Mutating a nanobody against PqqA binding protein

The target is PqqA binding protein from Alphaproteobacteria: MNTAAAPAARRRMRVSEASVPTLARGAKLRFDETRQRWVLLVPERVMAPDEIAVEILQLCDGKRTVADVIDLLVEKYTAPREEIGADVIAMLQDLAESGFLVEAKS

The starting nanobody, numbered sequentially rather than by an antibody scheme: QLQLVESGGGLVQAGGSLRLSCTASGSNYSMGWFRQGPGKEREFVAYISRSGAFTYYADSVKGRFTISRDNAKNTLYLQMNSLKSEDTAVYYCAAGRTMDGEFPVWGKGTRVTVSS

Folding the sequences together gives this model.
Amino acid sequence: MNTAAAPAARRRMRVSEASVPTLARGAKLRFDETRQRWVLLVPERVMAPDEIAVEILQLCDGKRTVADVIDLLVEKYTAPREEIGADVIAMLQDLAESGFLVEAKS
Amino acid sequence: QLQLVESGGGLVQAGGSLRLSCTASGSNYSMGWFRQGPGKEREFVAYISRSGAFTYYADSVKGRFTISRDNAKNTLYLQMNSLKSEDTAVYYCAAGRTMDGEFPVWGKGTRVTVSS
């Protein structure tokens, strides 16, 4: 066998407002008490998402659409919805391309 | 390849204002300003997300500094008002992706000197 290029490694979620995102198996958001910061644990490394990335990921519960996530952030932040949405989608797409975000099954 | 070039540094009187610019070769990045004062370690100044929707400031500059960006021009700005002598530093533009909060790309810096 082989396949470091298995089909699953080439598939990625295309993030849109209709998407229902959740962290992939193997990716876990965890509070690191020693460093007093949130970390994203993924295979072979630990990532340090910034404050807004943590907030967005905590809302990605496999039940909310991206639109729901954006709408919740619009209630808290003063920027136009279009700008908030662009940032949310770009961040989630980056994570999906790395294999750490997937569409939840419904 | 992303490249960042700062401009706008110079000598300014305390209480005065100065606007820094950073021209980038692309706009699909979160960006920030950092500074290093004489004999000090480099410190965070301000952050702005890819679209500009989210901004954060160090406590020492809140209310005095404003970060902004013009994505049509691939340019980041730092408006610095009510300048103090402790704002004297080399200011660096930095860029990265929000996924991991790191800023792997940096400009060479522009010097700001605030005189009494």
């Amino acid at each position: 066998m082989n396949t470091a290029a298995a089909p699953a490694a080439r598939r990625r979620m295309r993030v849109s407002e209709a998407s229902v995102p959740t962290l992939a198996r193997g990716a876990k958001l965890r509070f690191d008490e020693t460093r007093q910061r949130w970390v994203l644990l993924v295979p072979e490394r630990v990532m340090a998402p910034d404050e807004i990335a943590v907030e967005i990921l905590q809302l990605c519960d496999g039940k909310r659409t991206v639109a729901d996530v954006i709408d919740l952030l619009v209630e808290k932040y003063t920027a136009p919805r279009e700008e908030i949405g662009a940032d949310v989608i770009a961040m989630l797409q980056d994570l999906a391309e790395s294999g750490f975000l997937v569409e939840a099954k419904s | 390849q992303l490249q960042l070039v700062e401009s706008g540094g110079g000598l300014v009187q305390a209480g005065g204002s100065l606007r820094l610019s950073c021209t980038a070769s692309g706009s699909n990045y979160s960006m920030g300003w950092f500074r290093q004062g004489p004999g000090k370690e480099r410190e965070f100044v301000a952050y702005i997300s890819r679209s500009g929707a989210f901004t954060y400031y160090a406590d020492s500059v809140k209310g005095r500094f404003t970060i902004s960006r013009d994505n049509a021009k691939n340019t980041l700005y730092l408006q610095m008002n009510s300048l103090k002598s402790e704002d004297t530093a080399v200011y660096y533009c930095a860029a990265g992706r929000t996924m991991d909060g790191e800023f792997p790309v940096w400009g060479k810096g522009t010097r700001v000197t605030v005189s009494s």

All structures and binding effects described here are predicted from computer models of the interface, not measured.

The first mutant combines Y47R and G96K in the nanobody and is predicted to improve binding greatly. Y47 only grazes target D50, and G96 has no lasting contact. R47 instead forms a salt bridge with target E51 and K96 forms one with D50, while binder Y56 gains packing against E51. Placing positive charges opposite two acidic neighbors probably explains the gain, although the share of each mutation is unknown. Both enter the parent sequence, the best design so far and the basis for the next comparison.

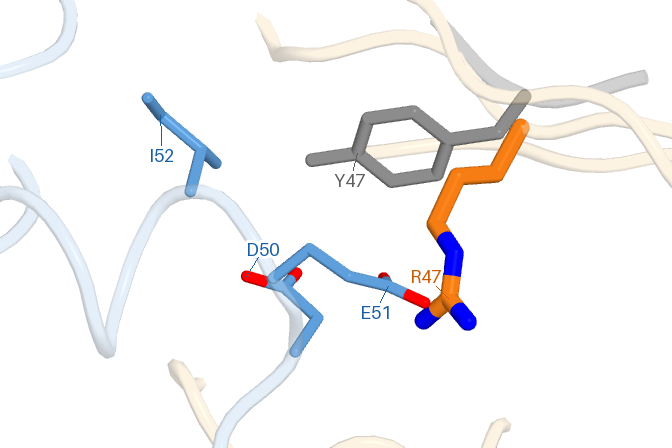
Y47R is shown with target D50, E51 and I52, with the old side chain in gray, the new one in orange and target residues in blue. These views use one predicted model apiece and draw its polar contacts as dashes; the text goes by what most predictions agree on, which may be fewer bonds.

D100Y is expected to enhance affinity. The aspartate hardly reaches target A48, whereas the tyrosine lies against target M47, P49 and L95. An aromatic ring plausibly suits this nonpolar patch better than a carboxylate, which is costly to remove from water. Next door, binder M99 trades its contacts with target A53 and L95 for D50, I52 and D87. Y100 is carried forward.

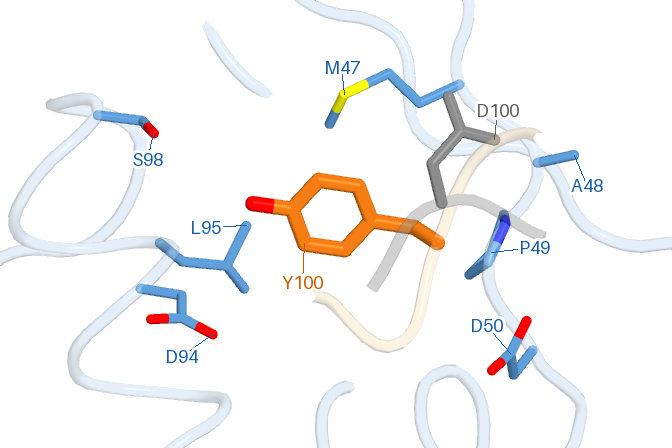
D100Y is shown among target residues including M47, A48, P49 and L95.

G101N is predicted to destabilize the complex. The asparagine keeps the glycine's backbone hydrogen bond with target A48 and adds packing against A48 and D50. Meanwhile, binder M99 loses its packing against target D50, I52 and D87 and returns to A53 and L95. That rearrangement may outweigh the new contacts, though the cause is uncertain. The parent sequence keeps G101.

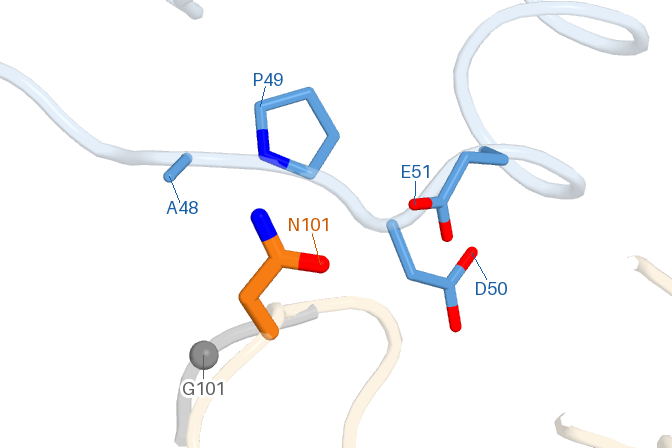
G101N is shown near target A48, P49 and D50, with the old binder laid onto the new pose.

Together, F54W and M99K are predicted to impair binding severely. In the parent sequence, F54 nestles among target I52, Y77, I84 and D87, and M99 touches target D50, I52, D87 and M91. The mutant cannot be placed reliably on the target, so its contacts are unknown. A larger ring or a charge in partly nonpolar surroundings could each be responsible, and neither mutation is kept.

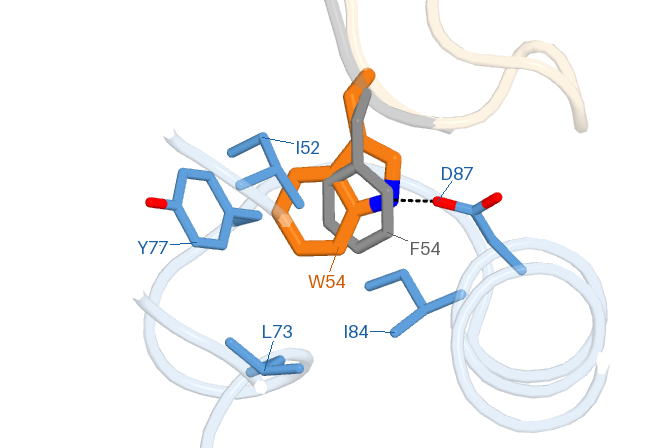
F54W is shown with target I52, L73, Y77, I84 and D87.

For F54Y alone, a large reduction in affinity is expected. The tyrosine still touches target I52 and Y77 but loses I84 and D87. Since the only addition is a hydroxyl group, this largely hydrophobic site seems to have little tolerance for extra length or polarity. F54 stays.

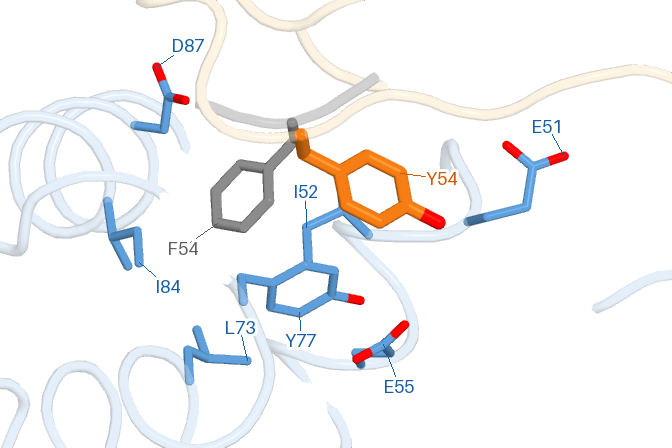
F54Y is shown with nearby target residues, including I52, Y77, I84 and D87.

Removing a hydroxyl through S49A is predicted to impair binding. The serine hydrogen bonds to target D87, while the alanine merely rests against it. Binder A53 gains a backbone hydrogen bond to D87, but this apparently does not make up for the lost side-chain bond. The serine is retained.

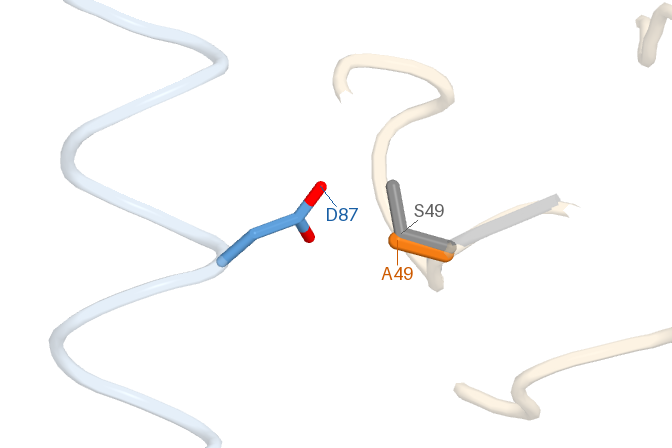
S49A is shown beside target D87.

M99I is expected to reduce affinity. The backbone hydrogen bond with target D50 and the contact with target M91 both survive, but the side chain leaves D50, I52 and D87 for target A53 and L95. Both residues are hydrophobic, so shape is the likely difference: flexible, unbranched methionine may fit where the branched isoleucine cannot. The mutation is dropped.

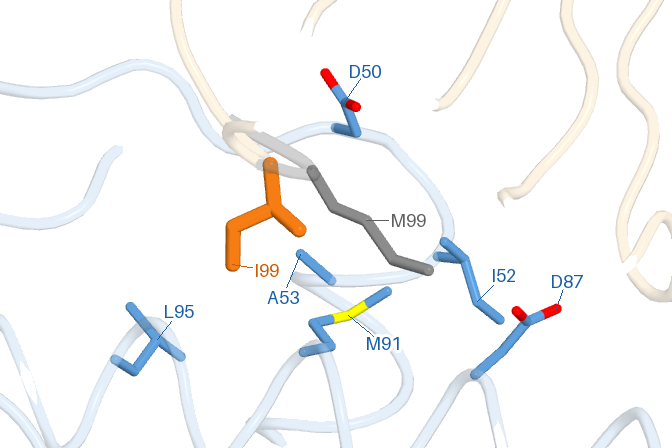
M99I is shown with target D50, I52, A53, D87, M91 and L95.

The combination of N28T, R47Y, F54L and M99P is predicted to destabilize the complex greatly. Y47 packs near target D50 and E51 but cannot form the arginine's salt bridges with them. L54 keeps the hydrophobic contacts of F54 but loses target D87. P99, which has no backbone NH, loses the hydrogen bond with D50 and touches target D94 instead, while position 28 makes no steady contact either way. The whole nanobody also shifts, so the loss cannot be assigned to a single mutation. None is adopted.

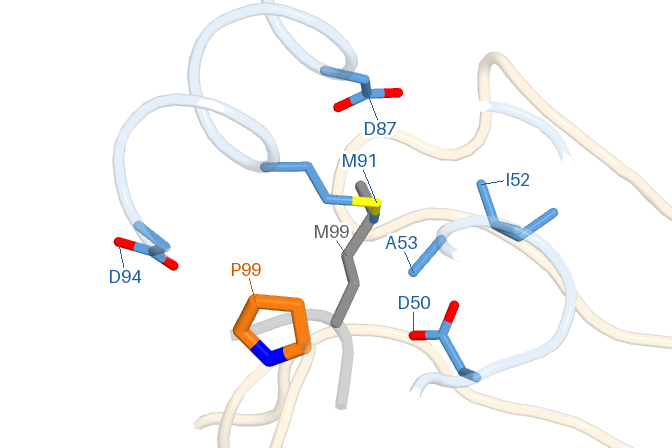
M99P is shown with target residues including D50, M91 and D94.

A mutant carrying F54H, T98R, M99Y and Y100F is expected to reduce affinity sharply. Locally, much looks favorable: H54 hydrogen bonds to target D87, R98 pairs with target D94, Y99 keeps the backbone bond with target D50, and F100 reaches a broader nonpolar surface. Elsewhere, binder R47 loses its salt bridge with D50, and binder R50 loses its bridge with D94. These losses or the more polar ring at position 54 may matter, but the contacts do not clearly explain so large a drop. The parent sequence is unchanged.

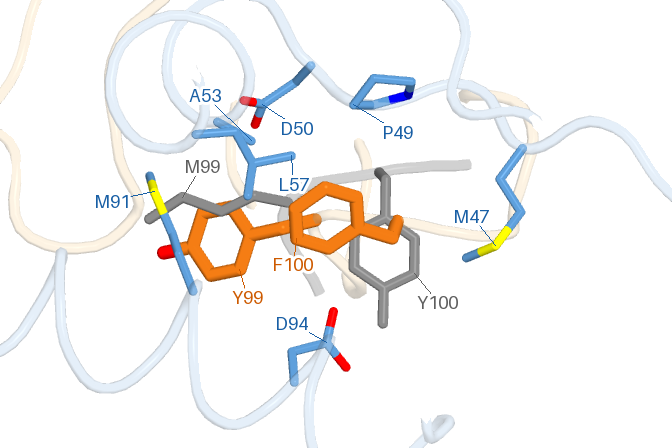
Y100F and M99Y are shown with target residues including M47, P49, D50, M91 and D94.

With G101W, binding is predicted to be strongly impaired. The tryptophan reaches target M47, but the backbone hydrogen bond with target A48 disappears, and binder M99 no longer packs against target D50. As with G101N, the mutation disturbs M99, which suggests that this loop accommodates the rigid ring poorly. It is not carried forward.

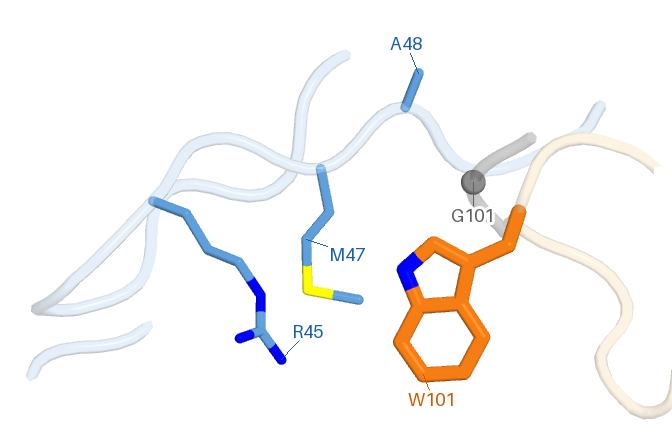
G101W is shown with target R45, M47 and A48.

R97K is predicted to leave binding essentially unchanged. Arginine and lysine both only brush target D94, so exchanging one positive side chain for another alters little at the interface. The parent sequence stays as it is.

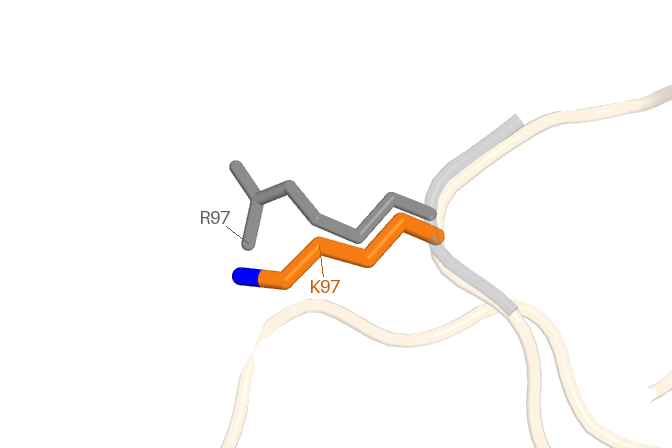
R97K is shown with no target residue close enough to be drawn.

Pairing N28G with R97K is expected to have little effect on affinity. Neither new residue makes a lasting target contact. The salt bridge between binder R50 and target D94 is lost at no evident cost, which suggests that it is dispensable. This pair is not adopted.

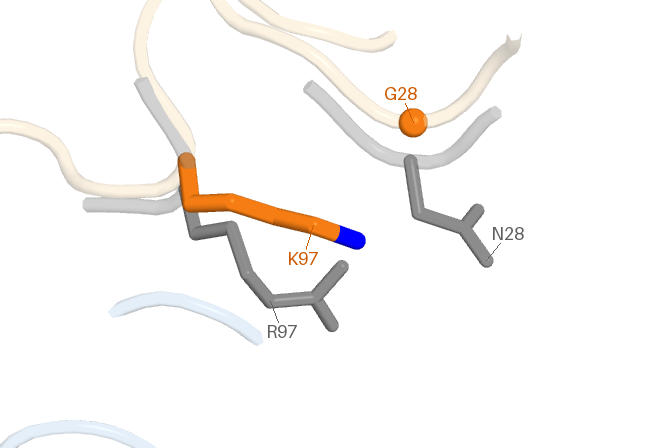
R97K and N28G are shown, with the target too distant to appear.

Y100N is predicted to destabilize the complex. The asparagine hydrogen bonds to target D94 and the backbone of target M91, and it still touches L95, but it gives up M47 and P49. The apparently dispensable salt bridge from binder R50 also goes. Taken with D100Y, this suggests that covering the nonpolar patch matters more here than adding polar bonds. Y100 remains.

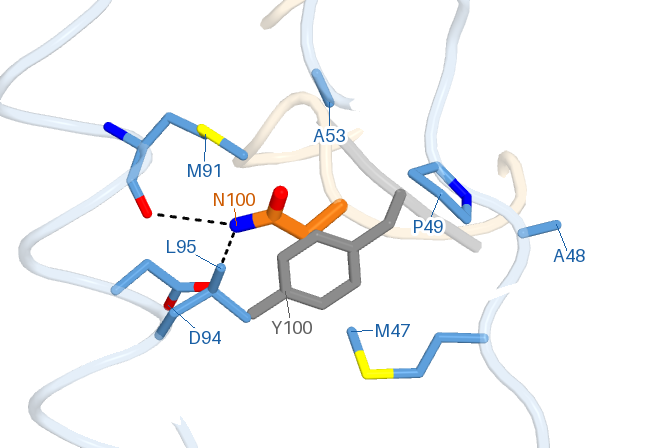
Y100N is shown with target residues including M47, P49, M91, D94 and L95.

Introducing S51Y, R97K, G101L and P104A together is predicted to improve binding. Y51 gives up the serine's contacts with target E83 and its side-chain bond to target D87, and lies against target A86 and D87 while keeping its backbone bond. The backbones of binder R50 and G52 now also hydrogen bond to D87. K97 forms a salt bridge with target D94 as R50 loses its own, L101 exchanges the backbone bond with target A48 for packing against M47, and position 104 has no steady contact before or after.

A closer grip on D87 is a plausible source of the gain, but no mutation can be credited individually, and R97K alone is predicted to be neutral. The result also indicates that glycine is not essential at position 101, at least in this combination. All four mutations join the parent sequence.

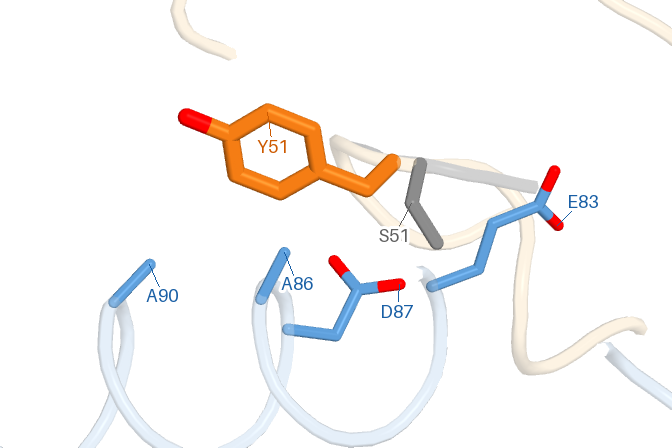
S51Y is shown with target E83, A86, D87 and A90.

F54R is expected to reduce affinity drastically. The arginine abandons the site formed by target I52, Y77, I84 and D87, making a salt bridge with target E55 but coming close to the positively charged K76. Binder S49 also loses its hydrogen bond to D87. A new ion pair appears to be poor compensation for losing the phenyl ring from its site, and the mutation is discarded.

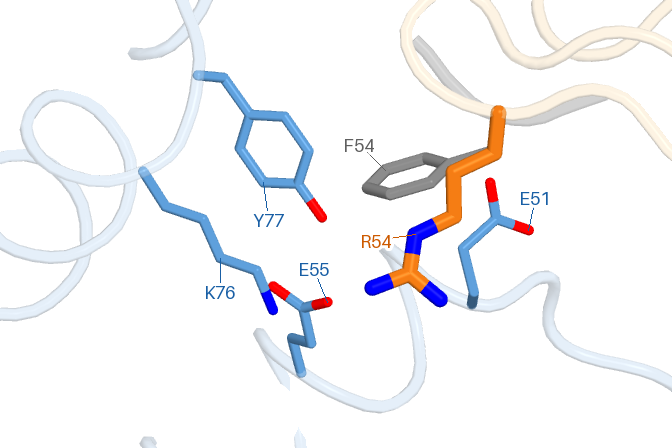
F54R is shown with target E51, E55, K76 and Y77, with the old binder laid onto the new pose.

With Y51S and L101R, the complex is predicted to be about as stable as before. S51 recovers its bonds to target E83 and D87, while the backbone bonds from binder R50 and G52 to D87 are lost. R101 leaves target M47 for a salt bridge with D94 and a hydrogen bond to S98, but sits near the like charge of target R45. These gains and losses may cancel, so neither mutation is necessarily neutral alone. The parent sequence is kept.

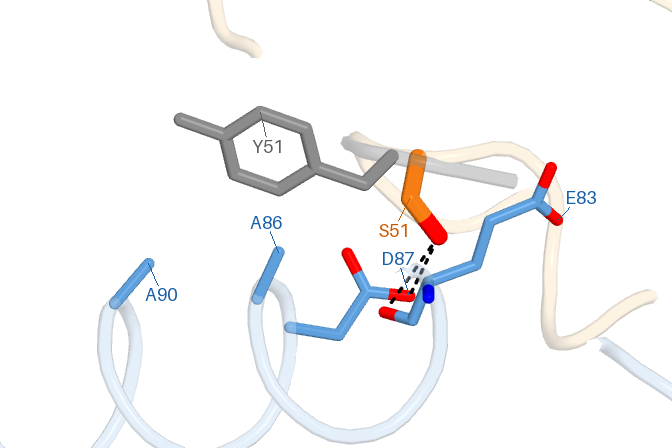
Y51S is shown with target E83, A86, D87 and A90.

The best design overall carries Y47R, S51Y, G96K, R97K, D100Y, G101L and P104A. Its interface is modelled with confidence, and it is predicted to bind far better than the starting nanobody.

Its sequence is: QLQLVESGGGLVQAGGSLRLSCTASGSNYSMGWFRQGPGKEREFVARISRYGAFTYYADSVKGRFTISRDNAKNTLYLQMNSLKSEDTAVYYCAAKKTMYLEFAVWGKGTRVTVSS

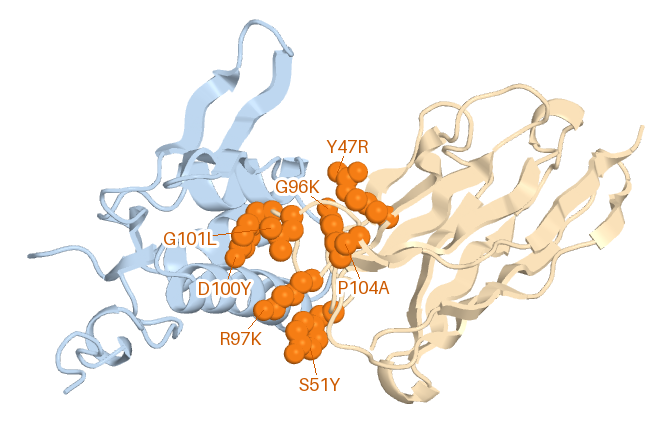
The whole final complex is shown with the target in pale blue, the binder in pale orange and the side chains that differ from the start as orange spheres.

Against this target, the predictions favor a binder that complements its acidic residues and covers the nonpolar surfaces between them. Positive side chains at binder positions 47 and 96, favored as a pair, face target D50 and E51. Target D87 is best met by the hydroxyl of binder S49, supported by backbone hydrogen bonds from positions 50 to 53. For packing, the models prefer phenylalanine at 54 against target I52, Y77 and I84, methionine at 99 against target M91 with its backbone bonded to D50, and tyrosine at 100 over target M47, P49 and L95.

The predictions most clearly disfavor replacing binder F54 with a longer polar or charged residue. They also argue against alanine at 49, isoleucine at 99 and short polar residues at 100. Binder positions 28, 51 and 97 appear more permissive, while position 101 needs care: asparagine and tryptophan are disfavored alone, and leucine and arginine appear tolerated in combination with other mutations. New contacts are generally not favored when they come at the cost of the packing at 54, 99 and 100.